Tuning a minibinder against the chaperone SecB

The starting design is a 93-residue minibinder that rests one strand and one helix against SecB, a protein-export chaperone from Leuconostoc.

Target sequence: MAVINFNNYSITKANYNEVDSFVKPQDNEIHIQSKFDFKIIDNDSESKTVVLWFNVEDSDNLPFRINVEISGEFKYDKGQDHNDSGFDGFRANALAILYPYLRNVVSQLTLLSNKFPSFILPTVNMYAVVQKHDEAVGLIKEE

Starting design: GVKASLEEEDGKYYFSFIYEDKNGKEVELDLELDENGNLVIKKASDEDLLKAFIAFYFRQMMLFLEATNIKEYAELLLEATKEFIEEFVKENQ

Structure prediction before any mutation:
């Protein structure tokens, strides 16, 4: 029996838009600062919601916008948590379950564009992602 | 093949990729990567290359989340972009 159990997911945002105000750069410079991030919502001691997103916003100065957000419902079984890590100790596992769905939605949205070749986000080590997230959150929150 | 260079200055990385076929036709791509992992495409020889590279790079940017530091990311990006240029030329020649 697993410490965390995936119940279901839902796609809460799935948007792709061309940026009408995007005029081709005179100097051909393009800046890329897309965001991938996540958060955990503790509904109660057993019920956890994991939110995962991939966003390219207007401020990224690209000829398109893409916003994909997926919400996953998980059940945490404390009786199976032998190290008493809490749900937080299993964030990477939860993200590894959700990321393939996010990856698929991004692929399908970019496929609809005639301006750019479609792309598929790569497979990623979610332990590394969680570590980097914790470092960035600490740096940002250390005002 | 692809002539690729990577230069470092004050924590930023500067990439140059050049491929010339025997007819003298040139594919060129110039990039900058800052200390925070933000990428600037400085020059791309044509619009098809630019579009293809943007799609390629969205596949690669998640590698920054895995990399322990910007130098490691820059080295991974150098090799991946060399391969990208090789494939781009093959598919468009």
């Amino acid at each position: 029996m697993a410490v965390i159990n995936f119940n279901n997911y839902s796609i809460t945002k799935a948007n792709y838009n061309e940026v009408d105000s995007f005029v081709k750069p005179q100097d051909n410079e393009i800046h890329i600062q897309s965001k991938f991030d996540f958060k955990i919502i503790d509904n109660d001691s057993e019920s956890k919601t994991v939110v995962l997103w991939f966003n390219v916003e207007d401020s990224d100065n690209l000829p398109f916008r893409i916003n994909v957000e997926i919400s996953g419902e998980f059940k945490y079984d404390k009786g199976q948590d032998h190290n008493d890590s809490g749900f937080d100790g299993f964030r990477a596992n939860a993200l590894a379950i959700l990321y393939p769905y996010l990856r698929n939605v991004v692929s399908q949205l970019t496929l609809l564009s005639n301006k750019f070749p479609s792309f598929i986000l790569p497979t990623v080590n979610m332990y590394a992602v969680v570590q980097k997230h914790d470092e960035a959150v600490g740096l940002i929150k250390e005002e | 093949g692809v002539k690729a260079s990577l230069e470092e200055e004050d924590g930023k990385y500067y990439f140059s990729f050049i491929y010339e076929d025997k007819n003298g036709k040139e594919v060129e791509l110039d990039l900058e990567l800052d200390e925070n992992g933000n990428l600037v495409i400085k020059k791309a020889s044509d619009e098809d290359l630019l579009k293809a590279f943007i799609a390629f790079y969205f596949r690669q940017m998640m590698l920054f989340l895995e990399a322990t530091n910007i130098k490691e990311y820059a080295e991974l990006l150098l090799e991946a972009t060399k391969e990208f240029i090789e494939e781009f030329v093959k598919e468009n020649q």

On the binder's fourth strand, L39 and I41 form backbone hydrogen bonds with target I32 and I30, and K42 makes a salt bridge with target E29. The binder's first helix lays I54, F58, M62 and L65 across a largely hydrophobic surface that includes target F36, F64 and F119.

All structures and changes in binding here come from computation, not measurement. Each trial is compared with the parent sequence, the best design up to that point.

1. Problem: What does A55S do in the binder's interface helix? Solution: Predicted affinity rises, and the mutation is kept. Serine preserves alanine's contact with target P117 and adds a hydrogen bond to its backbone, probably gaining a polar anchor for little extra bulk.

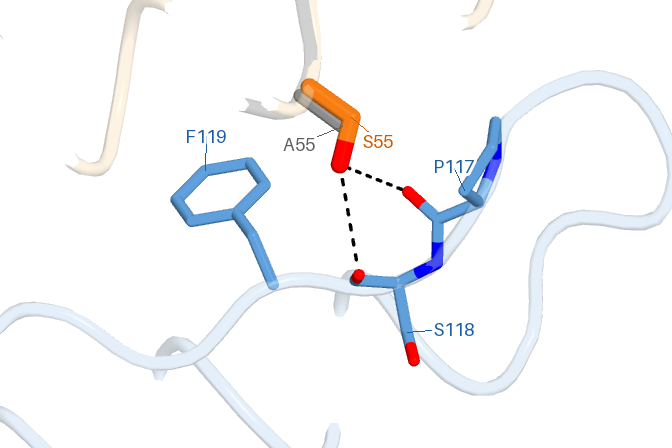
A55S beside target P117 and F119, with the old side chain gray, the new one orange and target residues blue. Here and below, any dashes link polar atoms that lie close in one sampled model; some don't hold up in repeat predictions, and the text doesn't count them.

2. Problem: How does T68K fare in the loop after that helix? Solution: It is computed to be favorable and is retained. Threonine has no steady target contact, while lysine grazes target K132 and E142. Attraction to the glutamate may help, but such light contacts explain little.

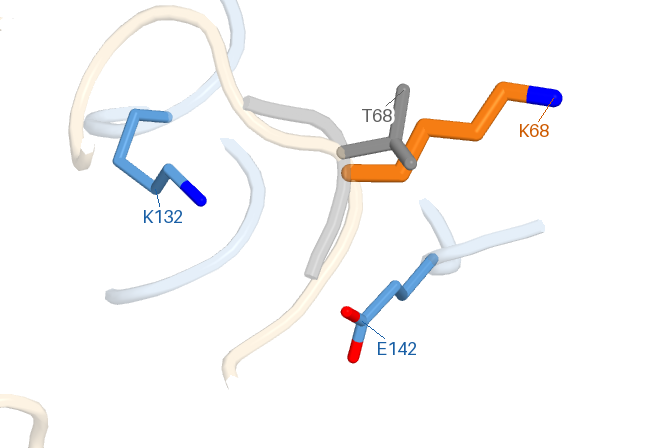
T68K near target K132 and E142.

3. Problem: What follows from F64L/L65F at the helix's end? Solution: Predicted affinity is about the same, so the parent sequence stays. Either residue at binder position 64 only brushes target K132. At 65, phenylalanine keeps the contact with target F36 and exchanges K132 for K35, apparently an even trade.

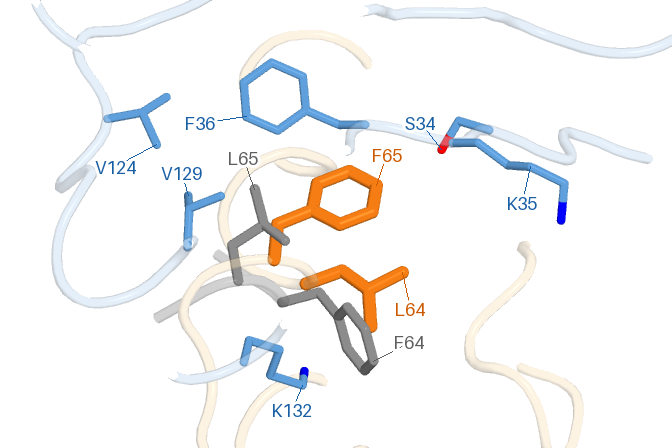
F64L/L65F with target K35, F36 and K132.

4. Problem: What is the effect of R59Q/L63Y within the helix? Solution: The pair is expected to enhance affinity and is carried forward. Glutamine lies against target F119 as arginine does, while tyrosine reaches target P122 from a previously unengaged position. Aromatic rings often pack well on proline, but neither mutation is tested alone.

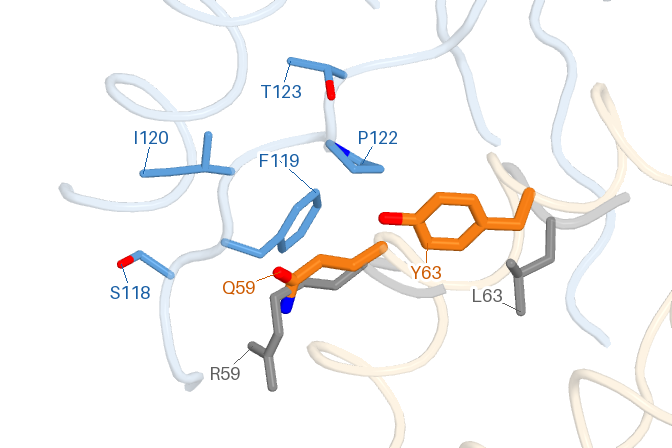
R59Q/L63Y alongside target F119 and P122.

5. Problem: How does the helix's last residue respond to E66M? Solution: Predicted affinity falls sharply, and the mutation is dropped. Glutamate contacts target V124 and N125 and hydrogen-bonds to the N125 backbone. Methionine settles on target A128 instead, so the lost bond is a likely cause.

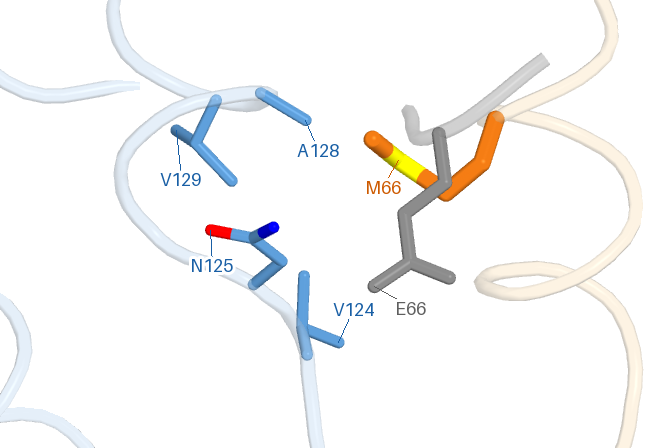
E66M near target V124, N125 and A128.

6. Problem: What happens when M61S shortens a helix side chain? Solution: The design is expected to be a stronger binder and becomes the parent sequence. Methionine presses against target S34 and F54, whereas serine only skims S34. Binder I54 and F58 gain contacts with target I32 and S34, respectively, suggesting that the smaller residue lets the helix settle differently.

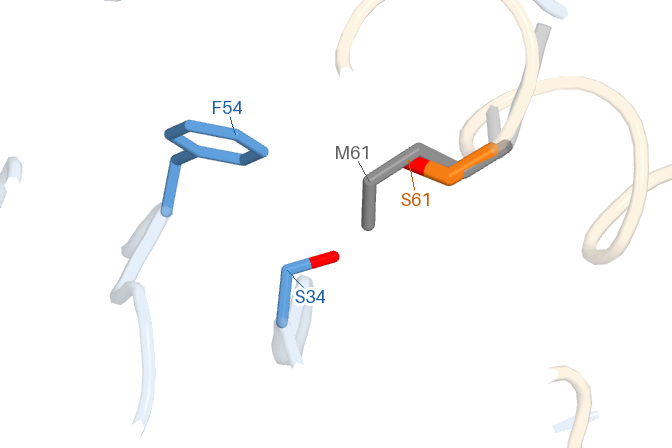
M61S opposite target S34 and F54.

7. Problem: What comes of Q59L/A67E, in the helix and the following loop? Solution: The pair is computed to be highly unfavorable and is discarded. In the parent sequence, Q59 rests on target F119 and the A67 backbone hydrogen-bonds to target K132. The variant cannot be placed reliably on the target, so its contacts and the cause remain uncertain.

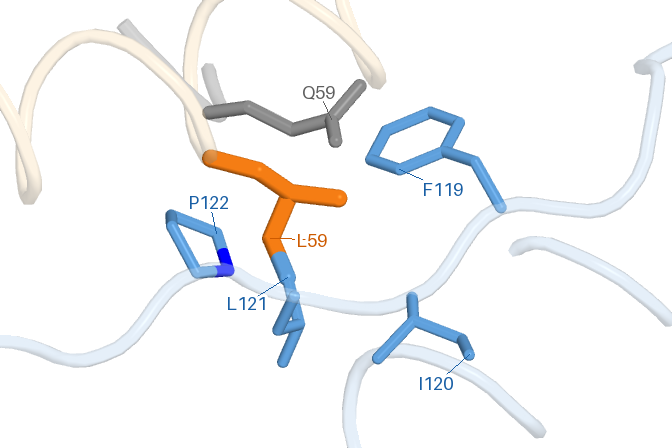
Q59L with target F119, I120, L121 and P122.

8. Problem: How does I41V/L65E, spanning strand and helix, compare? Solution: It is expected to reduce affinity and is not kept. Valine preserves the backbone pairing and packing with target I30. Glutamate at 65 still meets target F36 but loses leucine's contact with V129. A charge on this hydrophobic patch may be costly, though the valine could also contribute.

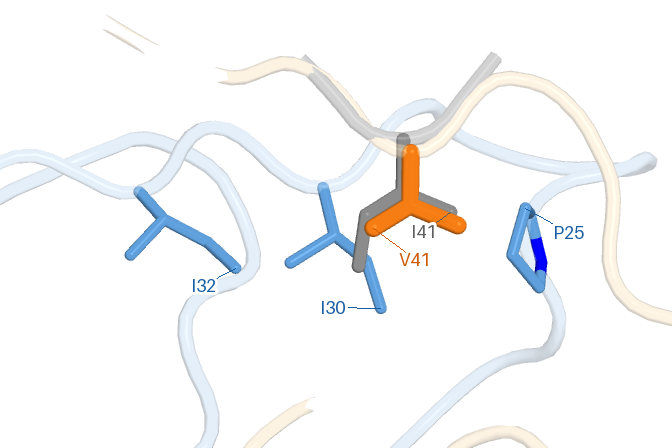
I41V among target P25, I30 and I32.

9. Problem: What does E66L do at the end of the helix? Solution: A much weaker binder is expected, so glutamate stays. Leucine finds target A128, V129 and K132 in place of V124 and N125. The new packing seems unable to replace the hydrogen bond to the target backbone.

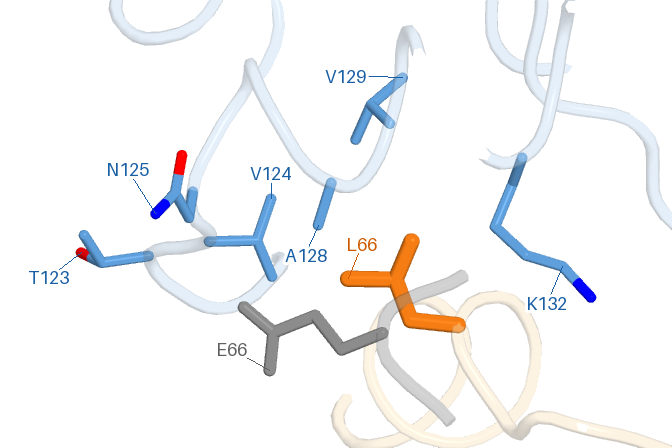
E66L beside target N125, A128, V129 and K132.

10. Problem: What about a small side chain there, E66A? Solution: Predicted affinity falls steeply, and alanine is rejected. It hardly reaches target A128 and cannot make the bond to N125. Nonpolar replacements of different sizes all fare badly, which points to the loss of glutamate's polar group.

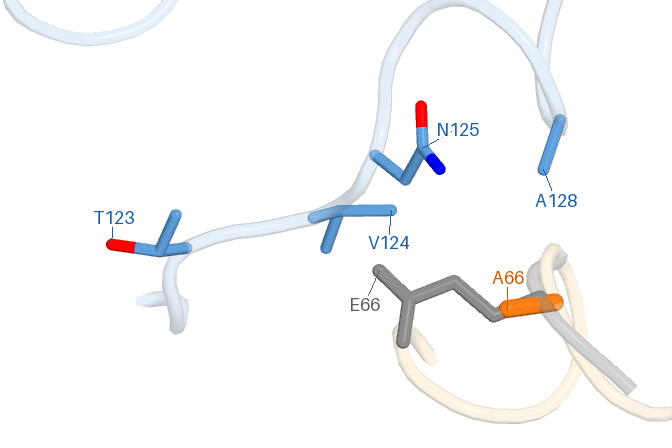
E66A near target V124, N125 and A128.

11. Problem: How does the binder's F64L perform alone? Solution: It is computed to be roughly neutral, leaving the parent sequence in place. Both side chains make only glancing contact with target K132, so the ring at this helix position appears to add little.

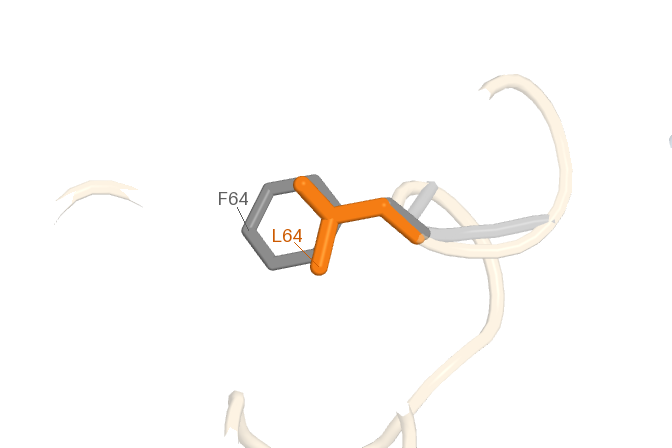
F64L on the binder, with no target residue near enough to draw.

12. Problem: What results from A52Y/S55V in the helix? Solution: Predicted affinity hardly moves, and neither mutation is adopted. Tyrosine lies more fully against target P117 than alanine does. Valine gives up serine's hydrogen bond to P117 but touches target F64 and F119 as well as the proline. Added packing may offset the lost bond.

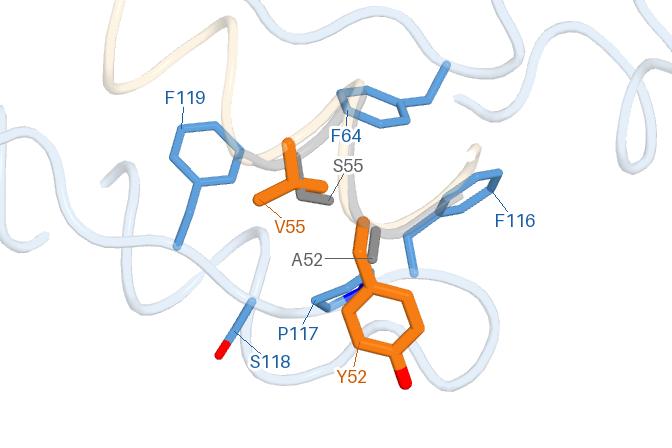
A52Y/S55V with target F64, P117 and F119.

13. Problem: How does K25E/E47I, in the third strand and early in the helix, turn out? Solution: The pair is expected to enhance affinity and joins the parent sequence. Binder position 25 has no steady target contact either way. At 47, glutamate grazes target K24, while isoleucine nestles against F22 and K24, and the binder's S45 backbone gains a hydrogen bond to K24. Hydrophobic packing on this target loop is a plausible reason, although the mutations are not separated.

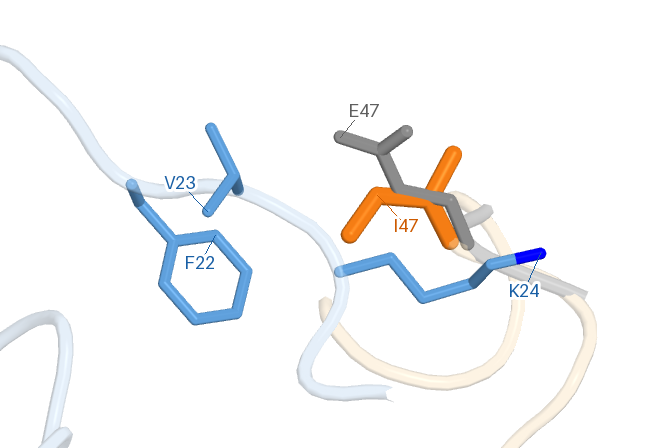
E47I beside target F22, V23 and K24.

14. Problem: What does F17Y/S45T do, in the second strand and the loop before the helix? Solution: Predicted affinity falls, and the pair is set aside. Neither residue at binder position 17 engages the target, and threonine at 45 loses the backbone hydrogen bond to target K24. That loss may matter, as may an effect of tyrosine on the binder's fold.

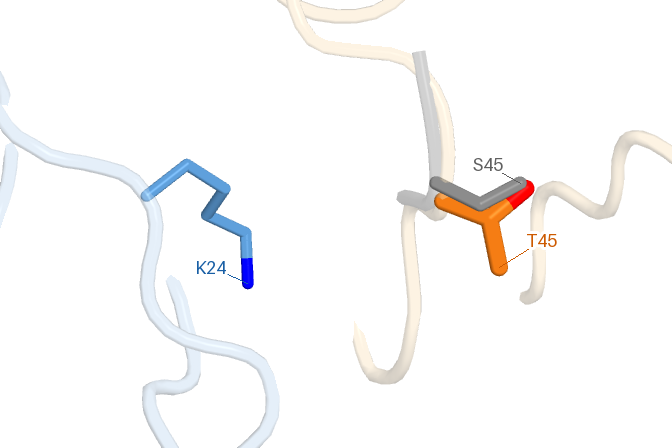
S45T near target K24.

15. Problem: And how does V40I/S45T, in the fourth strand and the same loop, fare? Solution: It is computed to be unfavorable, so the parent sequence stands. Isoleucine contacts target E29 and H31 just as valine does, and this time threonine keeps the bond to target K24. The contacts offer no clear explanation. S45T is common to both setbacks but is never isolated.

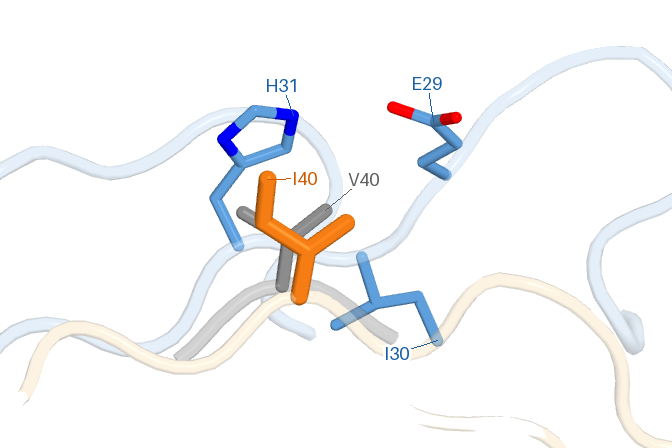
V40I alongside target E29, I30 and H31.

16. Problem: What happens with F58K in the middle of the helix? Solution: It is expected to reduce affinity greatly and is rejected. Phenylalanine sits among target I32, V56, F64 and F119. With lysine the binder shifts, and the new side chain meets target Y16, F64 and I66, forming a hydrogen bond to Y16 and a salt bridge with E18. The hydrophobic pocket probably cannot accommodate the charge.

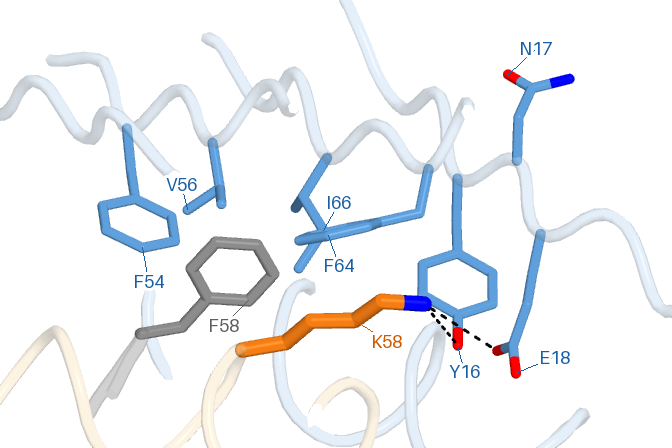
F58K with target Y16, E18, V56, F64 and I66.

The best design comes from trial 13 and carries K25E/E47I/A55S/R59Q/M61S/L63Y/T68K. It is expected to be a much stronger binder than the starting design, and its interface is modelled with confidence.

Final design: GVKASLEEEDGKYYFSFIYEDKNGEEVELDLELDENGNLVIKKASDIDLLKAFISFYFQQSMYFLEAKNIKEYAELLLEATKEFIEEFVKENQ

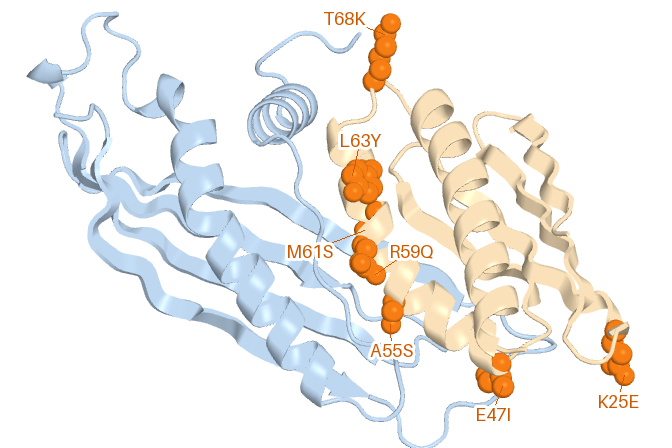
The final complex, with the target pale blue, the binder pale orange and side chains that differ from the start as orange spheres.

For this target, the predictions favor a paired strand beside a largely hydrophobic helix face. Binder L39 and I41 supply the backbone pairing, flanked by a positive K42 facing target E29. The helix carries the nonpolar packing through I54, an aromatic F58, M62 and L65. A hydrophobic residue at 47 and an aromatic one at 63 extend it to target F22 and P122, though each arrives with a second mutation.

The predictions also favor a few well-placed polar residues on the binder: above all glutamate at 66 for the backbone of target N125, then small serines at 55 and 61 for target P117 and S34, and lysine at 68 on the rim. They argue against nonpolar replacements at 66 and lysine at 58. Less certainly, since the evidence comes from pairs, they discourage a charge at 65, threonine at 45 and the combination Q59L/A67E.